Client: The target is a cupin domain-containing protein from Halosegnis: MEKVSVADVEPGGMGAADRRGLTDALDASGLAINHYRVDPGEGLSGGLHTHMDQEEIFYVIEGEVTFTVGYDGDESVVLEAEEAIRFAPGEYQTSENTGDGEAAVIALGAPRESGDVRLPQPCPEGDSDNMQMQFGDDGMVLVCPECGTELDA

The starting design is a 67-residue minibinder: QDFEDMSDEELVEVVKEIFNEFARKNGVKFEITRDTLEAIRAQFDSPSEFVEFVRRQVAIIIEFRIN

Structure prediction before any mutation:
Amino acid sequence: MEKVSVADVEPGGMGAADRRGLTDALDASGLAINHYRVDPGEGLSGGLHTHMDQEEIFYVIEGEVTFTVGYDGDESVVLEAEEAIRFAPGEYQTSENTGDGEAAVIALGAPRESGDVRLPQPCPEGDSDNMQMQFGDDGMVLVCPECGTELDA
Amino acid sequence: QDFEDMSDEELVEVVKEIFNEFARKNGVKFEITRDTLEAIRAQFDSPSEFVEFVRRQVAIIIEFRIN
């Protein structure tokens, strides 16, 4: 049994959002859990993406967050306090605090680690609709999972 | 860190260890290889610029992977 207070976990984010990873603090093995505090205009992610090997759940503790959903980003879903949303593997999402005050959000992922993140970027050769994020010789790159064609980030 | 005092061989190995552990702790399942880091190292004159570039690229990937 492990217990942690969010206030005792150091922020691990590099963006404007206050992200605190609870996974290691709780010694969790089957899922990842992050706590976020986000100001108006801040996002929880870098942009529209999917995890091919992980399901995700977001639970809004306080405030509101708007999710942009789908490969084309053409659907919008607002969550308020005590509301939750689930994304299956392959479902595209990104999110932002579109309210007028600070929001607090729990993010859950299962399994604990994600090894396959895709963007809604087609392969230039037409072999896939979703390029895979990898770390290559020029840093972060997009790679076609079918033919291996690379796009620079 | 005293990156400026390291040989290129030592620097690449230390950076590989640091950022692979950092990625793993953030639930990211990828491996930064020595060959990849050697290719990146050749693009920078300064050890500090090399380390900062790798840090920024890992940060981008982590931002997508933890949400």

Consultant: Every structure and every effect on binding discussed here is computed, not measured.

Client: What is the verdict on F53T/F64T in the binder's third helix?

Consultant: Detrimental, by prediction. Both aromatic rings give way to small, polar threonines, which offer less surface to bury and suit a helix less well. That may be the cost, but neither design is placed reliably on the target, so contacts cannot confirm it. The starting design remains the incumbent.

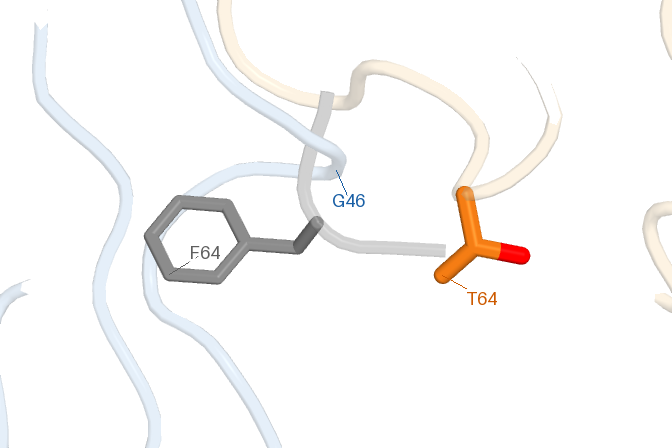
F64T near target G46 in superimposed designs, with the old side chain gray, the new one orange and target residues blue. Throughout, dashed lines are the polar contacts of just the one model drawn; the text goes by what most predictions agree on, which may be fewer bonds.

Client: Rank T36F, in the second helix, against the incumbent. Which binds more strongly?

Consultant: The incumbent is predicted to. A large hydrophobic ring replaces a small hydroxyl-bearing side chain, but the binding arrangement stays uncertain and offers no explanation.

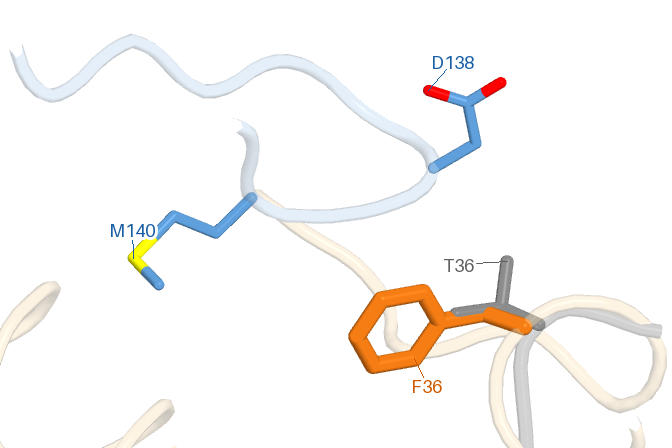
T36F in superimposed designs, with target D138 and M140.

Client: True or false: E63I, in the third helix, weakens binding.

Consultant: True, it is expected to weaken. The mutation trades a negative charge for a branched hydrocarbon. With no dependable placement before or after, I cannot tie the loss to any contact.

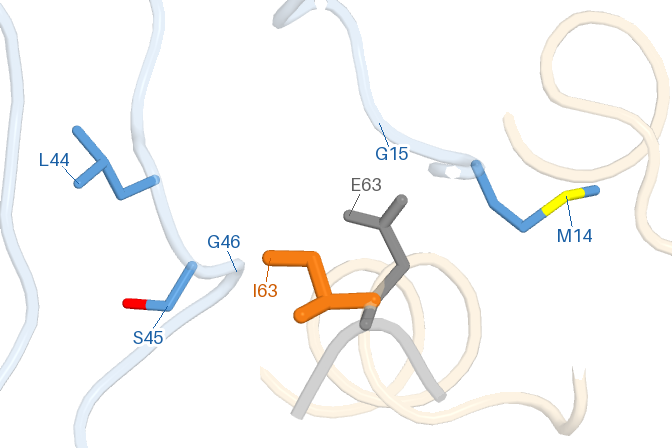
E63I with target M14, G15 and L44 to G46.

Client: Would V28L/R65K bind more weakly than the incumbent, or more strongly?

Consultant: Probably neither; the predictions are roughly equal. Loop position 28 stays hydrophobic and third-helix position 65 stays positive. The binder still has no settled position on the target, and neither mutation is kept.

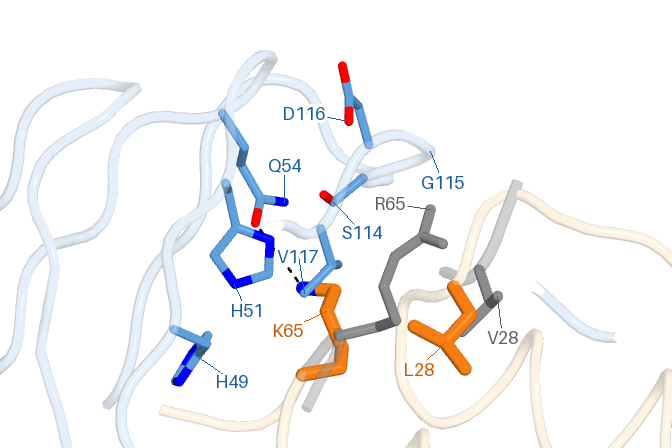
V28L/R65K with target H49, H51, Q54 and S114 to V117.

Client: For K29L/T36Q, which way does binding move, if at all?

Consultant: Upward: predicted binding improves, and the binder now takes a well-defined position. Its loop residue L29 rests against target E113 and G115 and forms a backbone-to-backbone hydrogen bond with S114. In the second helix, Q36 lies against target F135 and G136 and hydrogen bonds to the F135 backbone. Leucine plausibly suits the exposed surface beside a glycine, while glutamine has the reach and the amide to engage a backbone. Neither can be credited alone, and both enter the new incumbent.

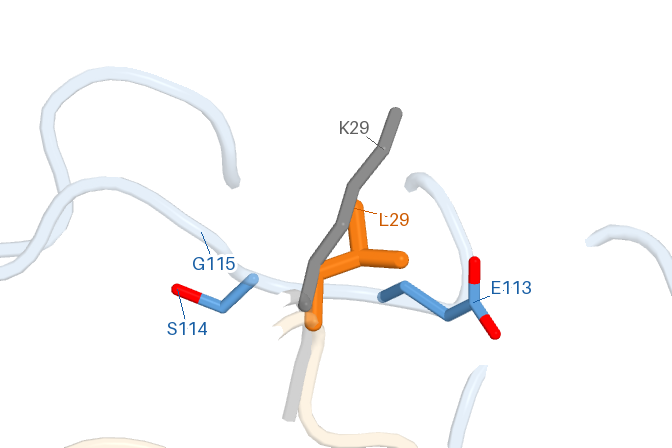
K29L with target E113, S114 and G115.

Client: What is the expected affinity change for Q36F/E63N?

Consultant: A large decrease. In the incumbent, binder Q36 hydrogen bonds to the backbone of target F135, and binder E63 to that of target G15. The variant loses its defined placement altogether. Phenylalanine cannot supply glutamine's hydrogen bond, and it also fares poorly in T36F, though E63N may share the blame.

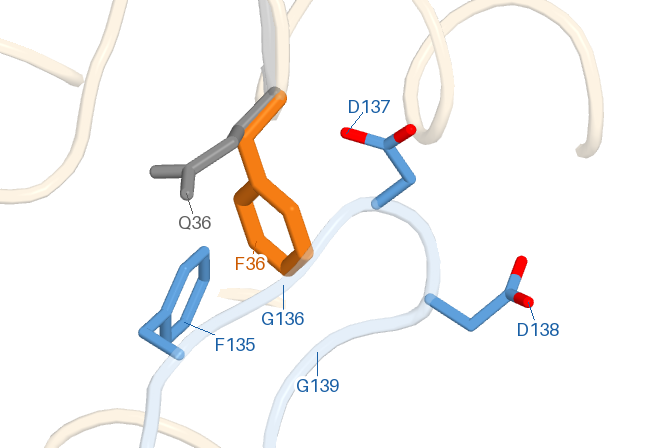
Q36F in superimposed designs, with target F135 to G139.

Client: Your verdict on I32V/Q57M?

Consultant: Strongly detrimental in the prediction. The binder's loop residue I32 touches target F135, while Q57 in the third helix sits against target G139 and hydrogen bonds to the M140 backbone. Valine shortens the first side chain and methionine removes the amide from the second. Either could explain why the variant no longer docks convincingly.

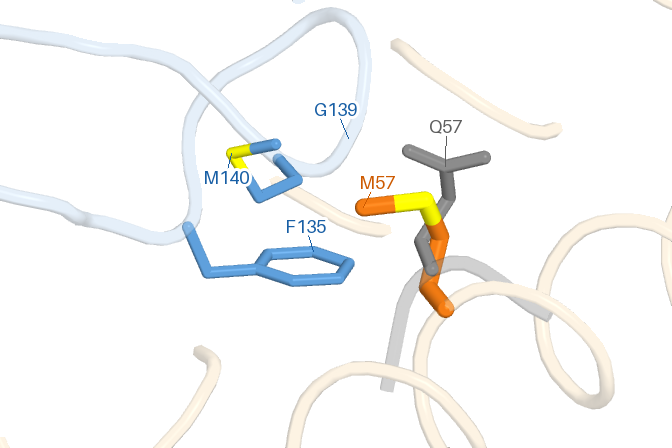
Q57M in superimposed designs, with target F135, G139 and M140.

Client: Which binds more strongly, L29V/I40T or the incumbent?

Consultant: The incumbent, as modelled. Its L29 lies along target E113 to G115, and its I40, in the second helix, meets target F135, D137 and D138. The variant has no reliable placement. Both mutations shrink a hydrophobic side chain, so lost packing is a reasonable guess, at either site or both.

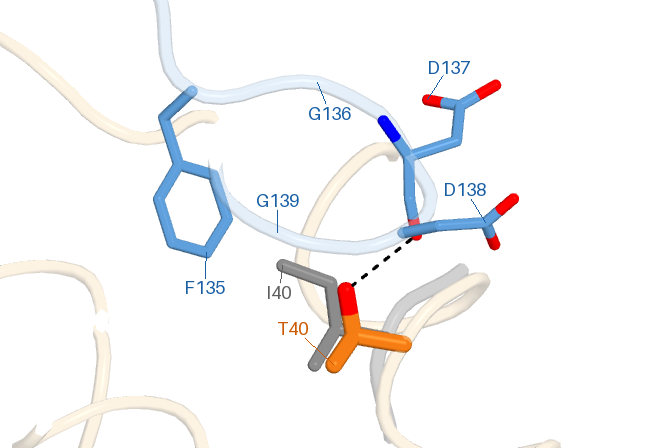
I40T with target F135 to G139.

Client: True or false: L29H/A39V makes a weaker binder.

Consultant: False; predicted binding barely shifts. Binder H29 still touches target E113, but lacks leucine's G115 contact and S114 hydrogen bond. V39, in the second helix, meets target D137 as alanine does. Elsewhere some contacts go, including binder R65's bond to target M133, while binder Q57 and F64 gain target F135 and V117, respectively. These changes may cancel out. The incumbent stays.

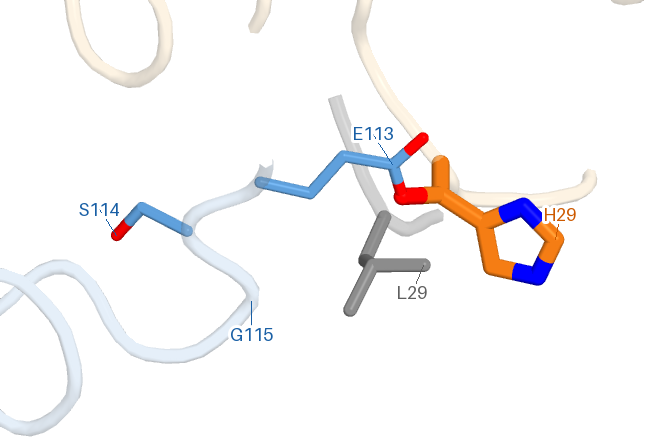
L29H with target E113, S114 and G115.

Client: Would Q43L bind more weakly or more strongly?

Consultant: Much more weakly, the prediction says. Q43, in the binder's second helix, hydrogen bonds to target D138, and with leucine the whole placement becomes uncertain. Leucine is similar in size but has no side-chain donor for a carboxylate, which suggests that this spot needs a polar partner.

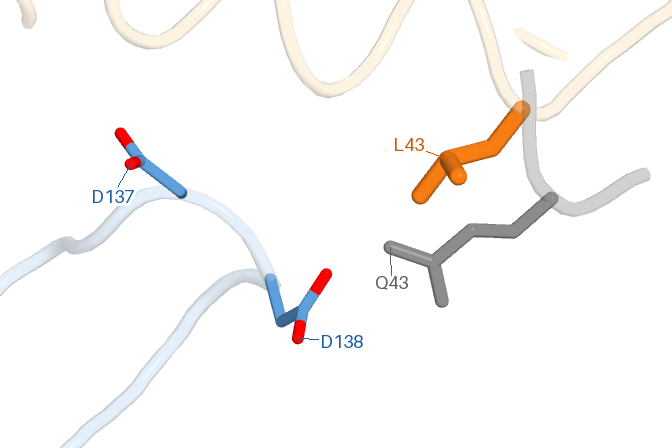
Q43L with target D137 and D138.

Client: Give me the direction of any change for Q43Y/E63I.

Consultant: Steeply downward in computed binding. The incumbent's hydrogen bonds from Q43 to target D138 and from E63 to target G15 give way to an unresolved arrangement. Tyrosine can donate a hydrogen bond, but its rigid ring may hold the hydroxyl in the wrong place. E63I is unfavorable alone in the starting design, so tyrosine need not be the sole cause.

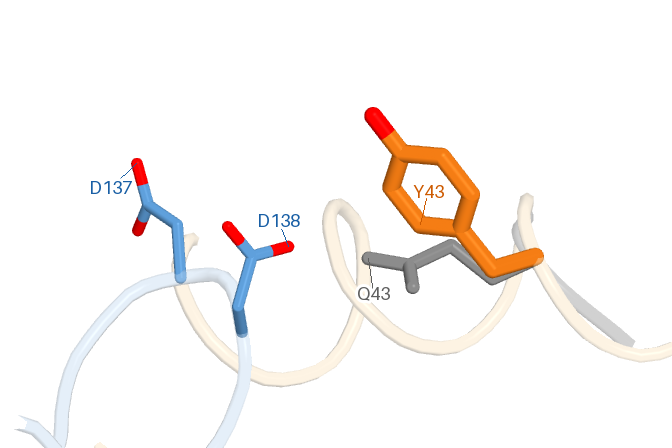
Q43Y in superimposed designs, with target D137 and D138.

Client: What affinity change should I expect from R65Y?

Consultant: A large predicted increase. R65, in the third helix, touches target V117 and hydrogen bonds to the M133 backbone. Y65 preserves both interactions and also packs against target S114, G115 and M133. Its flat ring seems to fit this partly hydrophobic patch better than a flexible, charged chain, while its hydroxyl can still serve as a donor. Binder L37 also gains contact with target F135, and binder V58 with target M14. This becomes the incumbent.

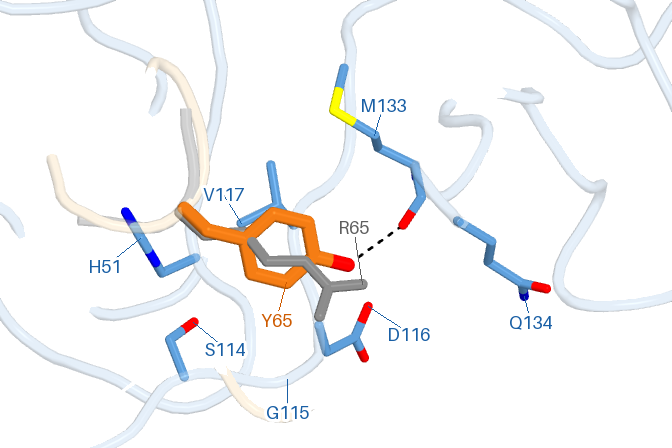
R65Y with target H51, S114 to V117, M133 and Q134.

Client: And the verdict on F22Q/N67H?

Consultant: Neutral, as predicted. First-helix F22 lies against target G12 and M14, whereas Q22 only grazes M14. At the binder's C-terminus, N67 engages target L44, Y36, H49, F58 and Q93. H67 instead packs against target A32, E56 and G109, with hydrogen bonds to N34, Y36 and Q54. The tail appears adaptable, though a gain there could mask a loss at position 22. Neither mutation is carried forward.

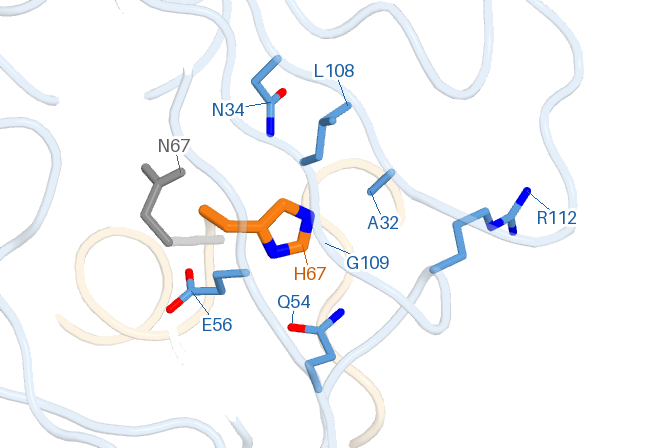
N67H with target A32, N34, Q54, E56 and G109.

Client: How does E63D rank against the incumbent?

Consultant: They look equivalent in predicted binding. Binder position 63 now hydrogen bonds to target G46 backbone to backbone, and aspartate keeps both that bond and the negative charge. That is probably why shortening the side chain matters little. E63 stays.

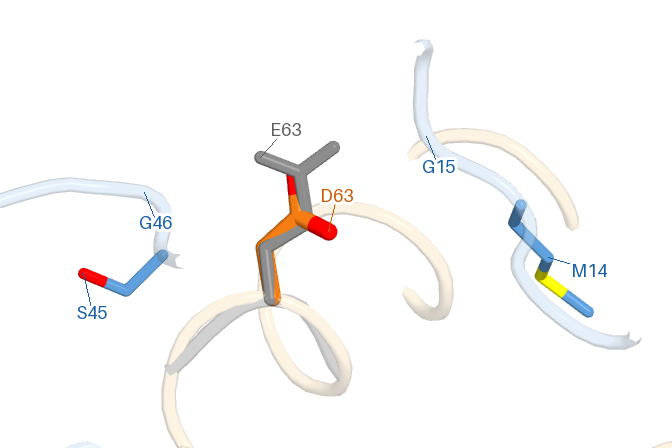
E63D with target M14, G15, S45 and G46.

Client: True or false: Y65Q weakens binding.

Consultant: True, and the modelled loss is large. Q65 keeps only the contact with target V117, giving up the packing against S114, G115 and M133 and the bond to the M133 backbone. Together with the arginine result, this suggests that a hydrogen-bond donor is not enough: tyrosine's reach and broad ring appear to matter.

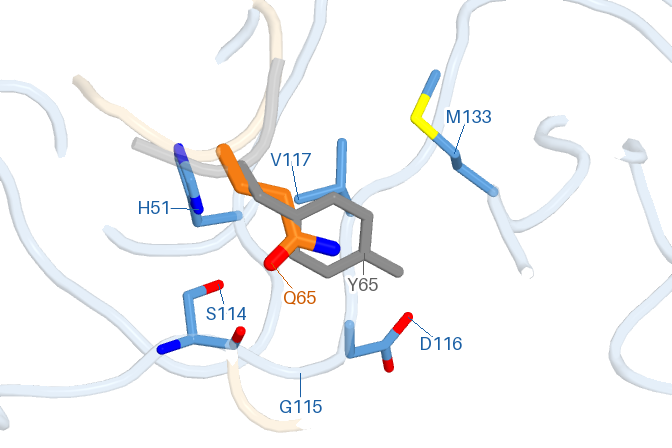
Y65Q with target H51, S114 to V117 and M133.

Client: Would F64Q/I66T be weaker or stronger than the incumbent?

Consultant: Weaker, most likely, going by the prediction. Binder F64 nestles among target G46, G47, H49, L119 and M133. Q64 adds a hydrogen bond to the G46 backbone but loses G47, L119 and the hydrogen bond to H49. In the tail, T66 retains isoleucine's contact with target R19 and adds a backbone hydrogen bond to N34. The new polar bonds apparently fail to repay the lost ring, although the paired mutations and shifts at other contacts prevent a firm assignment.

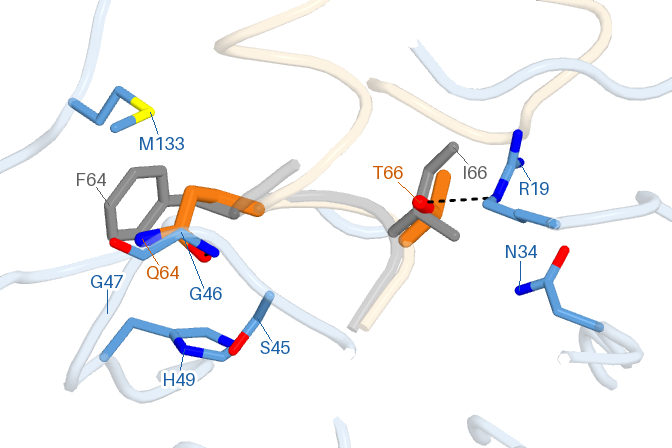
F64Q/I66T with target R19, N34, S45 to G47, H49 and M133.

Client: In which direction, if any, does G27A/F53R move binding?

Consultant: Downward: predicted binding deteriorates greatly. Loop residue A27 keeps glycine's backbone bond with target S114 and adds contact with R112. In the third helix, F53's packing against target D138 becomes a salt bridge from R53. These contacts look favorable and do not explain the result. The loop may need glycine's flexibility, or F53 may support the binder's fold.

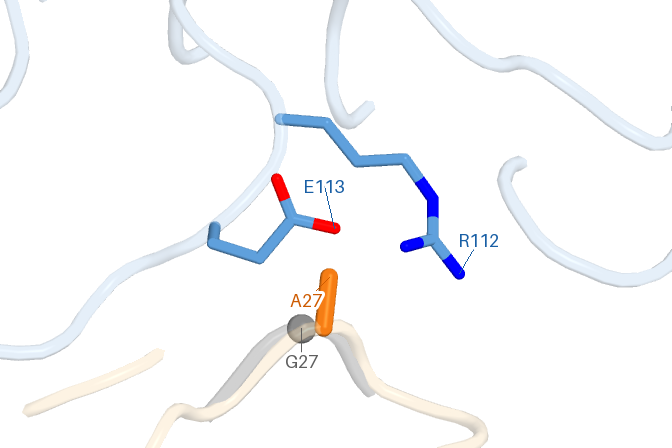
G27A with target R112 and E113.

Client: What is the expected affinity change for E17R/F19L?

Consultant: A predicted increase. Both positions are in the binder's first helix. Position 17 has no persistent target contact before or after, and L19 gives up F19's contact with target M14. Elsewhere, binder V58 switches from target M14 to F135, binder I66 gains target N34, and binder N67 loses some contact with target Y36. Binder R24 also approaches target R112, a potentially repulsive pairing. Any benefit seems indirect, perhaps from how the helices settle, and cannot be assigned to one mutation. Both join the incumbent.

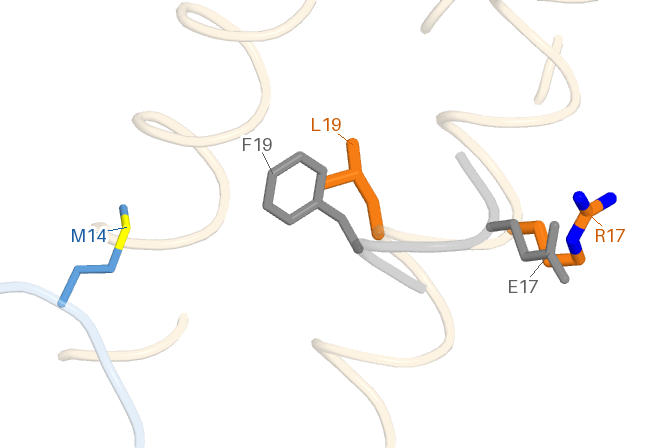
E17R/F19L with target M14.

Client: What is the verdict on I32V alone?

Consultant: Detrimental, by prediction. V32 still touches target F135, but with one carbon fewer it probably fits less snugly. The binder's tail shifts too: I66 loses target N34, and N67 loses its backbone hydrogen bonds to target N34 and Y36 while gaining contact with F58. I32V may therefore contribute to the loss with I32V/Q57M, although the background differs. I32 stays.

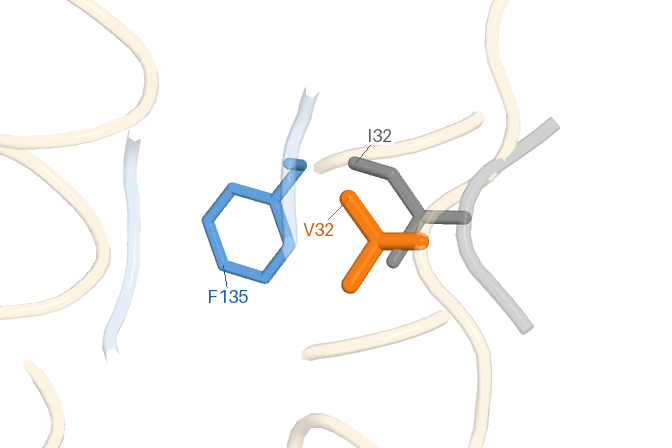
I32V with target F135.

Client: Which design is best overall?

Consultant: The one carrying E17R/F19L/K29L/T36Q/R65Y. It has a confidently modelled interface and is predicted to bind far better than the start. Its sequence is: QDFEDMSDEELVEVVKRILNEFARKNGVLFEITRDQLEAIRAQFDSPSEFVEFVRRQVAIIIEFYIN

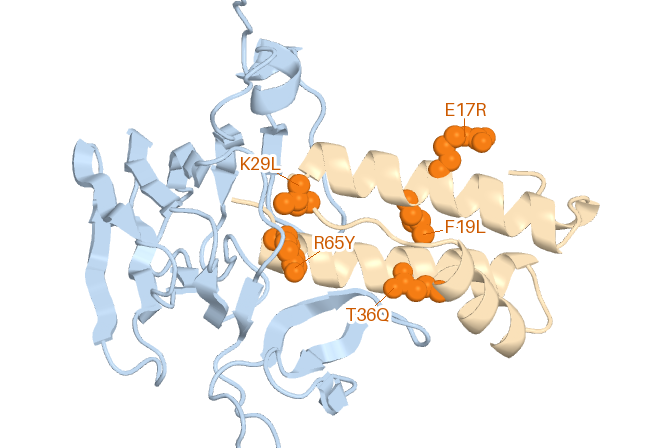
The whole final complex, with the target pale blue, the binder pale orange and side chains that differ from the start as orange spheres.

Client: So what does this target want from a binder?

Consultant: The predictions favor hydrophobic packing around target F135, supplied by binder F30, I32, L37, I40, V58 and I61. At the edge of that patch they favor glutamines: binder Q36 and Q57 reach the target backbone, and Q43 pairs with target D138. Of these, I32 and Q43 have the clearest support from single mutations.

They also favor aromatic residues at the end of the third helix, especially tyrosine at 65, spanning target S114, G115, V117 and M133, and probably phenylalanine at 64, beside target H49 and L119. Binder G27 and L29 hold the target's S114 loop through backbone hydrogen bonds. There appears to be more latitude at binder positions 22, 39 and 67, and 63 accepts either acidic residue.

The predictions argue against trimming the hydrophobic side chains around target F135, replacing the interface glutamines with hydrophobic residues, or exchanging those aromatic rings for glutamine. They also caution against judging by one attractive contact, since a variant can gain a salt bridge and still be expected to bind far more weakly.